The target is a cysteine-rich CPCC domain-containing protein from Streptosporangiaceae, possibly just one domain of it.

Target sequence: MTSTATAIHCPDCQVEPGTPHELGCDVACCPVCGIQQLQCREHEFAEVFSIWTGRWPGEVECEREGWWCIWRPGEGGWVRCDPDHPEARHDLNRLLIAAGNRELVWSREHQQWVRL

Starting nanobody (VHH), numbered sequentially along the chain: EVQLLESGGGLVQPGGSLRLSCAASGRHVHPHSFAWFRQAPGKERELVSEIRYYGRIYYADSVKGRFTISRDNSKNTLYLQMNSLKPEDTAVYYCNADGLFFGSDLTYWGQGTLVTVSS

A model of the two together, with the target as the first chain:
Amino acid sequence: MTSTATAIHCPDCQVEPGTPHELGCDVACCPVCGIQQLQCREHEFAEVFSIWTGRWPGEVECEREGWWCIWRPGEGGWVRCDPDHPEARHDLNRLLIAAGNRELVWSREHQQWVRL
Amino acid sequence: EVQLLESGGGLVQPGGSLRLSCAASGRHVHPHSFAWFRQAPGKERELVSEIRYYGRIYYADSVKGRFTISRDNSKNTLYLQMNSLKPEDTAVYYCNADGLFFGSDLTYWGQGTLVTVSS
Repeated sequence: MTSTATAIHCPDCQVEPGTPHELGCDVACCPVCGIQQLQCREHEFAEVFSIWTGRWPGEVECEREGWWCIWRPGEGGWVRCDPDHPEARHDLNRLLIAAGNRELVWSREHQQWVRL
Repeated sequence: EVQLLESGGGLVQPGGSLRLSCAASGRHVHPHSFAWFRQAPGKERELVSEIRYYGRIYYADSVKGRFTISRDNSKNTLYLQMNSLKPEDTAVYYCNADGLFFGSDLTYWGQGTLVTVSS
């Protein structure tokens, strides 16, 4: 279960969950390839922006994969940790690496990074 | 890119107060989370407080009840109100923004602002 959509508006374009991001929103993903829409040069003509789900992009994937990190200064900064640690945060950098090495791939159907 | 600029540090007597600011600028200024870290001489950098995009706030035990983190989304500015300051709060305070999309960096740091608490 992911959380039921809440009244959390997109922190940039202010749309409600379930609504496409506005043009120029820095939170929006490219719906075709999953990278930040503002950085996607290959799909500039996409007529539909990705949907703001109420969740920061990548959080659902990190929860599904169990990818969490915590700040441990004696161990070089952010280190992997168990999800039940009260200070744990989603390990979005690990997701980025997994997407870059194609361990996960973008699903246009699900609008998520999924495991091959 | 996000650029972070801290201000508000200085010399203050024990029991005094300071308010730190961190102005975020650039096209990608809405991070997943903002945080304040600090590093005292000879010690490792530690997390002081964090505020996430939902508004959830964390405080280190050493500052609870004395420090208050807040943000002004309209100005993309993070604040740390520091009250009842103690000599052990002396440190360089760093602003941190984390959780950008897939790009070259997911985290940004400011250059730091020095807070000195001494008689």

All structures and binding effects described here are predicted by computation, and none is a laboratory measurement.

## Variant 1: H30R and F101Y

The nanobody's His30, in CDR1, hydrogen-bonds to the target's Asp12, Asp26 and Pro11 backbone. Its Phe101, in CDR3, rests against target residues Val27, Ala28, Cys29, Gln36 and Pro57.

Computed binding goes down, and the starting design stays the parent. The variant cannot be placed reliably on the target, so its contacts are unknown. Arginine may be too long to reproduce the histidine's bonds, or the added hydroxyl may fit poorly.

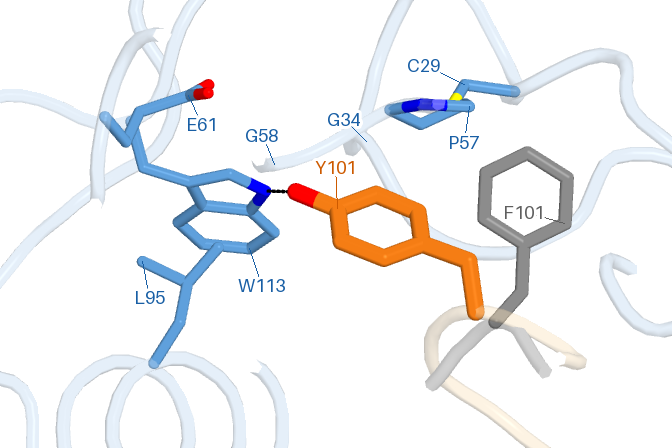
F101Y near the target's Cys29, Pro57 and Trp113, with the old side chain in gray, the new in orange and target residues in blue. Here and below, any dashes link polar atoms that lie close in one sampled model; some don't hold up in repeat predictions, and the text doesn't count them.

## Variant 2: H30R and Y53R

H30R is now paired with a CDR2 substitution. The nanobody's Tyr53 lies against the target's Ile8, Trp52, Trp56 and Glu59, hydrogen-bonding to Glu59 and the Trp56 backbone.

Predicted affinity falls sharply, and no dependable complex emerges. Arginine could in principle pair with Glu59, but probably cannot replace a ring among these hydrophobic neighbors.

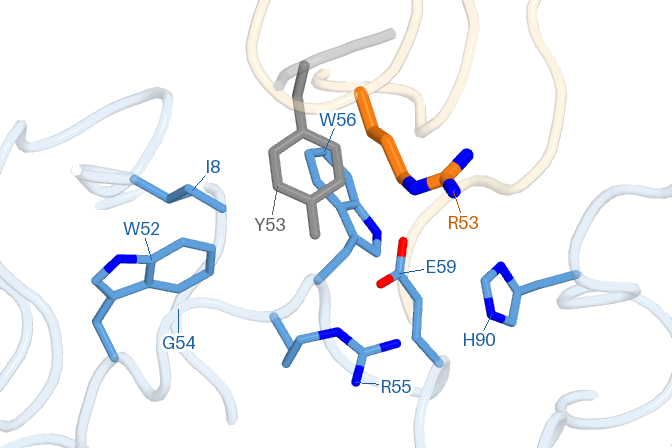
Y53R with the target's Ile8, Trp52, Trp56 and Glu59.

## Variant 3: S33K and G99A

Ser33 in CDR1 hydrogen-bonds to the target's Arg89, while Gly99 in CDR3 bonds through its backbone to the target's Trp56.

This is a much poorer predicted binder, with an uncertain binding mode. Lysine would put a positive charge beside Arg89, and alanine could crowd a close backbone contact. Either might explain the loss.

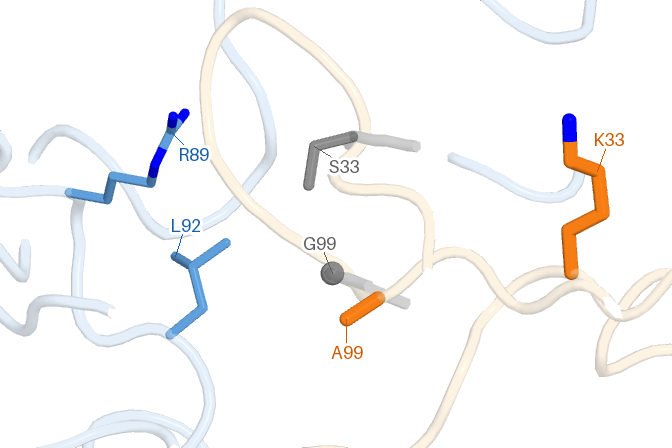
G99A and S33K with the target's Arg89 and Leu92.

## Variant 4: R52K and Y53F

Both substitutions are conservative and lie in CDR2. Arg52 lies along the target's Arg89 and hydrogen-bonds to its Ala88 backbone, while the neighboring Tyr53 bonds to the target's Trp56 and Glu59.

Computed binding goes down steeply, and the pose is unresolved. Phenylalanine keeps the ring but lacks the hydroxyl, and lysine keeps the charge but lacks the flat guanidinium group, so specific hydrogen bonds may matter here.

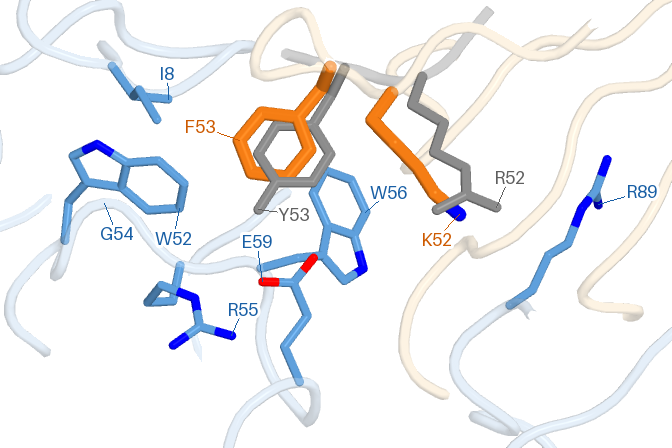
Y53F and R52K with the target's Trp52, Trp56, Glu59 and Arg89.

## Variant 5: P31I and H32F

In CDR1, Pro31 only grazes the target's Trp56. His32 sits against that tryptophan and hydrogen-bonds to the target's Glu59.

Predicted affinity falls by a wide margin, with no trustworthy structure to inspect. Removing proline may loosen the loop, and a phenylalanine side chain cannot make the histidine's hydrogen bond.

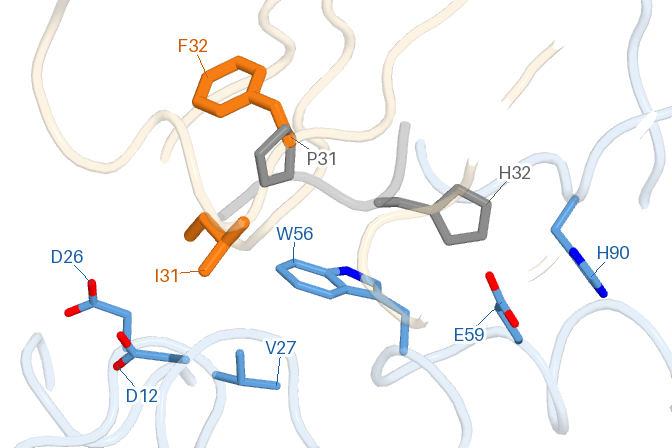
P31I and H32F with the target's Asp26, Trp56, Glu59 and His90.

## Variant 6: H32F and F102Y

H32F again replaces the histidine beside the target's Trp56 and Glu59. Phe102, in CDR3, touches a hydrophobic patch formed by the target's Leu95, Leu96 and Trp113.

The result is a poorer predicted binder whose placement is doubtful. Two losses with Phe32 suggest that this nanobody position needs a polar group, although neither separates H32F from its partner.

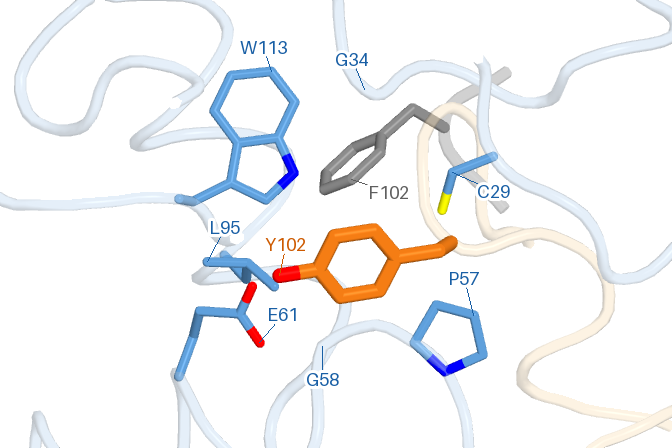
F102Y, with the variant overlaid on the parent's pose, near the target's Pro57, Leu95 and Trp113.

## Variant 7: Y53D and F101M

Two nanobody rings are replaced: Tyr53, beside the target's Trp52, Trp56 and Glu59, and Phe101, against its Val27 to Cys29 stretch.

Computed binding goes down, and the modelled complex is too uncertain to read. Aspartate would give up ring contacts and bring a negative charge near Glu59, a plausible cause, though methionine may contribute.

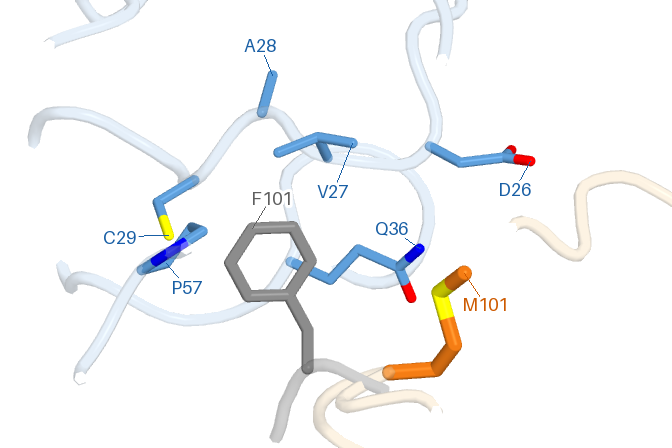
F101M with the target's Val27, Ala28, Cys29, Gln36 and Pro57.

## Variant 8: F101H and L106F

In CDR3, Phe101 covers the target surface around Val27 and Gln36, and Leu106 meets the target's helical Leu92, Asn93 and Leu96.

Predicted affinity is essentially unchanged, and the parent is kept. His101 still touches the target's Val27 and Gln36 and adds a hydrogen bond to the Val27 backbone, while Phe106 reaches only the target's Asn93. The new bond may offset the reduced hydrophobic contact.

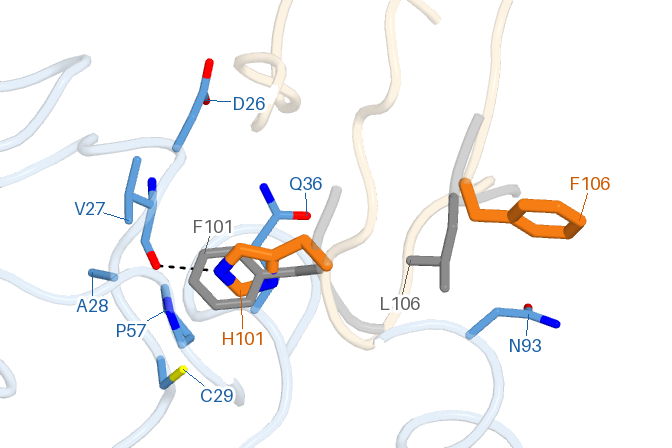
F101H and L106F with the target's Val27, Gln36, Pro57 and Asn93.

## Variant 9: H32Y and N96E

The nanobody's His32 contacts the target's Trp56 and Glu59. Its Asn96, at the base of CDR3, has no consistent contact with the target.

Computed binding goes up, and this variant becomes the parent. Tyr32 touches the target's Trp56, Glu59, Arg89, His90 and Leu92 and hydrogen-bonds to His90, including its backbone. Glu96 forms a salt bridge with the target's Arg89. These gains appear to outweigh the backbone bonds lost from the nanobody's His30 and Glu44. Unlike phenylalanine, tyrosine combines a ring with a polar tip, but the credit cannot be divided between the two substitutions.

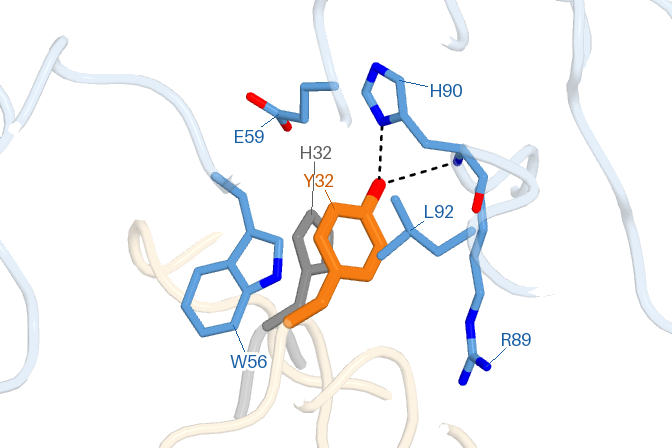
H32Y with the target's Trp56, Glu59, Arg89, His90 and Leu92.

## Variant 10: S33V and D98W

Both of the original nanobody residues make polar contacts with the target's Arg89: Ser33 a hydrogen bond, and Asp98 in CDR3 a salt bridge.

The variant is a better predicted binder and takes over as parent, carrying H32Y and N96E with it. Val33 and Trp98 both lie against Arg89, and Trp98 also reaches the target's Leu92. The nanobody's Tyr32 trades its bond to the target's His90 backbone for one to Glu59. With the nanobody's Glu50 and Glu96 already pairing with the arginine's charge, covering its long side chain may be worth more than another acid.

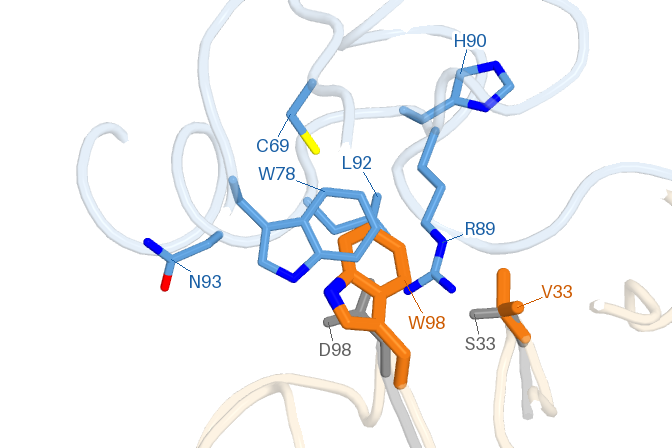
D98W and S33V with the target's Trp78, Arg89 and Leu92.

## Variant 11: Y53R and L106T

In this parent, Tyr53 touches the target's Ile8, Pro11, Trp52, Arg55, Trp56 and Glu59, hydrogen-bonding to the last two. The nanobody's Leu106 lies against the target's Leu92 and Asn93.

Predicted affinity falls heavily. Arg53 bonds to the target's Pro11 backbone and retains contact with Trp56, but loses both original hydrogen bonds and forms no salt bridge with Glu59. Thr106 keeps the leucine's neighbors, so Y53R is the likelier cause, in line with variant 2.

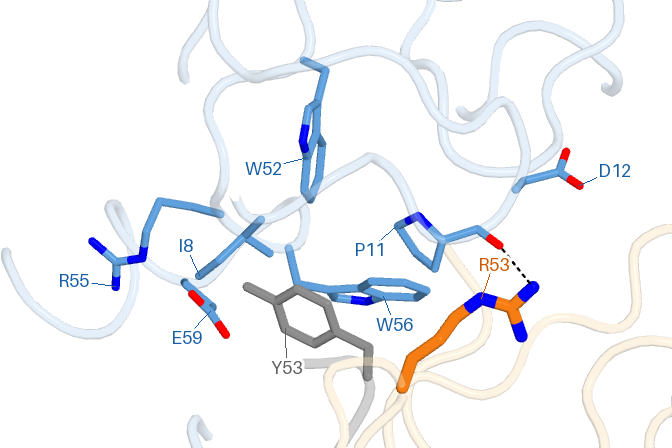
Y53R with the target's Pro11, Trp52, Trp56 and Glu59.

## Variant 12: H30N and W98I

The parent's His30 touches the target's Asp12 and hydrogen-bonds to its Asp26. Trp98 of the nanobody spans the target's Arg89 and Leu92.

Computed binding goes down a long way. Asn30 bonds to Asp12 in place of Asp26, and Ile98 reaches Arg89 but not Leu92. The nanobody's Val33 also loses touch with Arg89. The smaller side chains probably leave both sites less well covered.

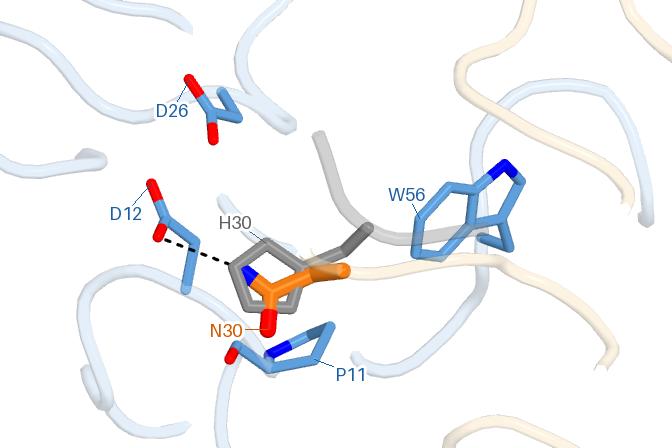
H30N with the target's Pro11, Asp12, Asp26 and Trp56.

## Variant 13: Y58V and S104R

Tyr58 in CDR2 rests on the target's Pro86 and Glu87, and Ser104 in CDR3 just brushes the target's Leu96.

This variant is a poorer predicted binder. Val58 keeps the same neighbors and Arg104 reaches the target's Gln39, so the contacts offer no clear explanation. Valine may simply cover less of the loop.

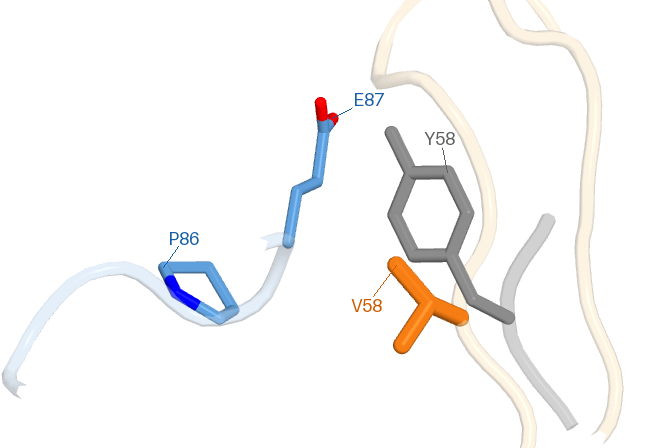
Y58V with the target's Pro86 and Glu87.

## Variant 14: Y32R and F102I

The nanobody's Tyr32 sits among the target's Trp56, Glu59, His90 and Leu92, hydrogen-bonding to Glu59 and His90. Its Phe102 contacts the target's Ile35, Leu96, Ala99 and Trp113.

Predicted affinity falls substantially. Yet Arg32 keeps the tyrosine's neighbors and forms a salt bridge with Glu59, and Ile102 stays on the target's Leu96 and Trp113, exchanging Ile35 and Ala99 for Leu95. The contacts do not account for so large a loss, though a flexible, charged residue may suit position 32 less than a polar ring.

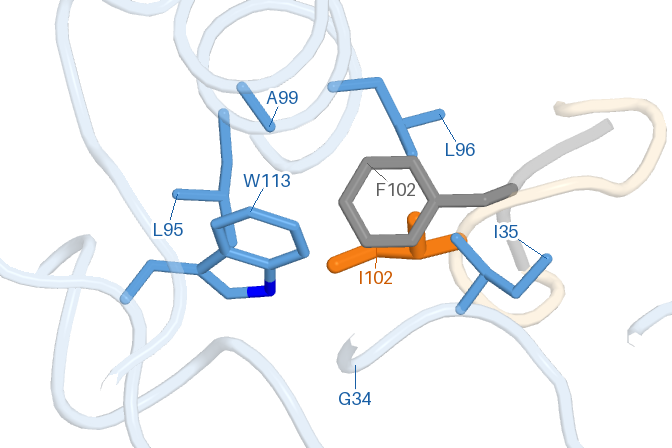
F102I with the target's Ile35, Leu95, Leu96, Ala99 and Trp113.

## Variant 15: H30Q and V33W

Within CDR1, His30 hydrogen-bonds to the target's Asp26 and touches its Asp12, while Val33 lies against the target's Arg89.

The outcome is a far poorer predicted binder. Gln30 bonds to Asp12 instead of Asp26, and Trp33 hardly meets Arg89. In CDR2, Arg52 and Tyr53 lose their bonds to the target's Ala88 and Glu59, respectively. Tryptophan may be too bulky here and displace the neighboring loop.

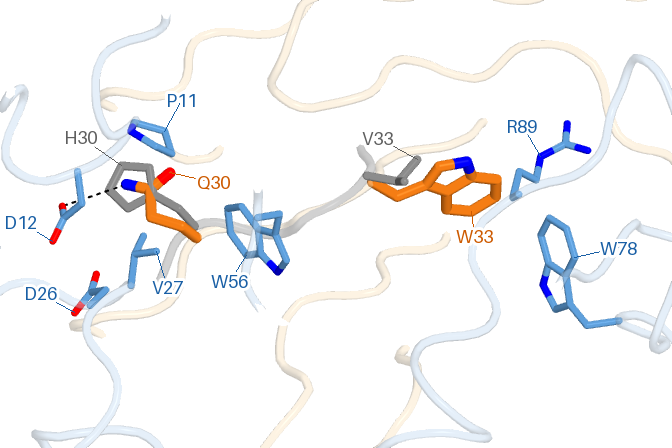
H30Q and V33W with the target's Asp12, Asp26, Trp56 and Arg89.

## Variant 16: V33D and R52Y

The nanobody's Val33 and Arg52 both flank the target's Arg89, and Arg52 also bonds to the target's Ala88 backbone.

Computed binding goes down markedly, and no reliable arrangement is found. An aspartate near Arg89 looks attractive, but it may crowd the nanobody's own Glu50 and Glu96 with negative charge. Tyrosine may also fail to reproduce the backbone bond.

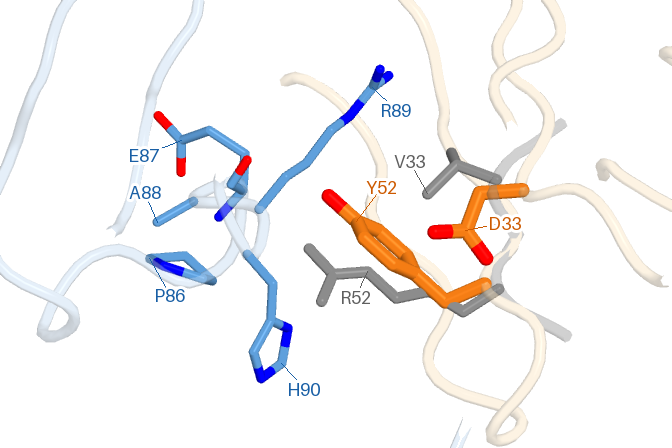
R52Y and V33D, with the variant overlaid on the parent's pose, beside the target's Glu87, Ala88 and Arg89.

## Variant 17: H28R and F102H

His28 in CDR1 touches the target's Leu38, and Phe102 in CDR3 occupies the patch around the target's Leu96 and Trp113.

Predicted affinity holds about level, so neither substitution is carried forward. Arg28 gains a salt bridge with the target's Asp12 and a hydrogen bond to its Gly24 backbone. His102 leaves the patch and only skims the target's Gln39. Gain and loss may cancel, or the patch may matter less than it appears to.

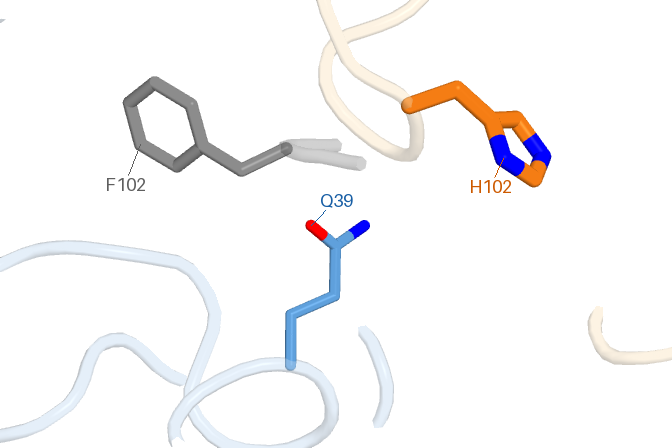
F102H near the target's Gln39, with the parent overlaid on the variant's pose.

## Variant 18: H30R and W98G

The nanobody's His30 lies between the target's Asp12 and Asp26, and its Trp98 covers the target's Arg89 and Leu92.

Computed binding goes down. Arg30 forms a salt bridge with Asp12 but loses the hydrogen bond to Asp26, and Gly98 makes no lasting contact. Losing the indole is a likely cost, though every variant that replaces His30 has also fared worse.

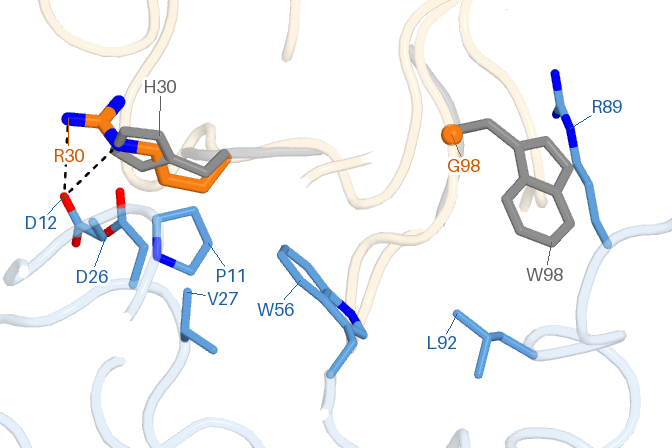
H30R and W98G with the target's Asp12, Asp26, Arg89 and Leu92.

## Variant 19: L106F and T107D

In CDR3, Leu106 touches the target's Leu92 and Asn93, while Thr107 has no regular partner on the target.

Predicted affinity rises, and both substitutions are kept. Phe106 retains the leucine's contacts, and Asp107 hydrogen-bonds to the target's Trp78, presumably at the indole NH. The framework's Phe37 now touches Trp78 too, and its Arg45 again lies against the target's Trp71. Because L106F was part of the neutral variant 8, the new hold on Trp78 is a tempting explanation, but neither substitution is tested alone.

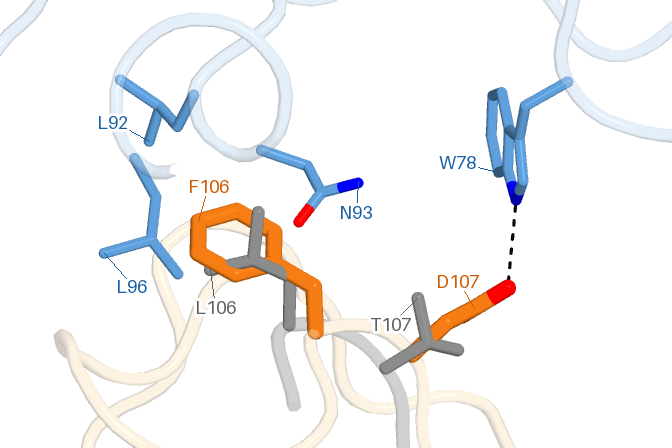
L106F and T107D with the target's Trp78, Leu92, Asn93 and Leu96.

## The resulting design

Variant 19 is the best overall, combining H32Y, S33V, N96E, D98W, L106F and T107D. It is a far better predicted binder than the starting nanobody, and its interface is modelled with confidence.

Final sequence: EVQLLESGGGLVQPGGSLRLSCAASGRHVHPYVFAWFRQAPGKERELVSEIRYYGRIYYADSVKGRFTISRDNSKNTLYLQMNSLKPEDTAVYYCEAWGLFFGSDFDYWGQGTLVTVSS

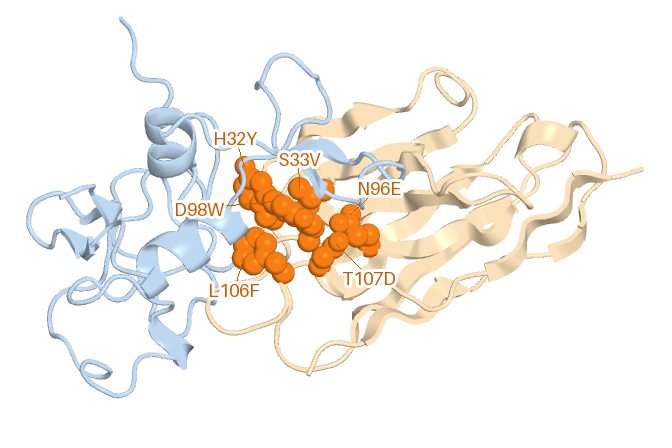
The final complex, with the target in pale blue, the nanobody in pale orange and the side chains that differ from the start as orange spheres.

## What the target wants from a binder

The predictions favor surrounding the target's Arg89 with both charge and nonpolar surface. Nanobody Glu50 and Glu96 supply salt bridges, Val33 supplies a compact hydrophobic side chain, and Trp98 extends to the target's Cys69, Trp78 and Leu92. Around the target's Trp56 and Glu59, they favor rings that can hydrogen-bond, namely the nanobody's Tyr32 and Tyr53.

They also favor keeping the nanobody's Arg52 at the target's Ala88 backbone, and His30 near its Pro11 loop, although His30 makes no hydrogen bond in the final model. Nanobody Asp107 offers an acceptor to the target's Trp78, and framework residues Phe37, Arg45 and Trp109 cover its Trp71. Phenylalanines at nanobody positions 101, 102 and 106 add peripheral contact, with histidine tolerated in one pairing each at 101 and 102.

On the nanobody, the predictions argue against replacing His30, Arg52 or Tyr53, putting phenylalanine or arginine at 32, placing a charged or bulky residue at 33, or shrinking Trp98. A new salt bridge does not guarantee higher predicted affinity. Since all substitutions come in pairs, each of these preferences remains an inference.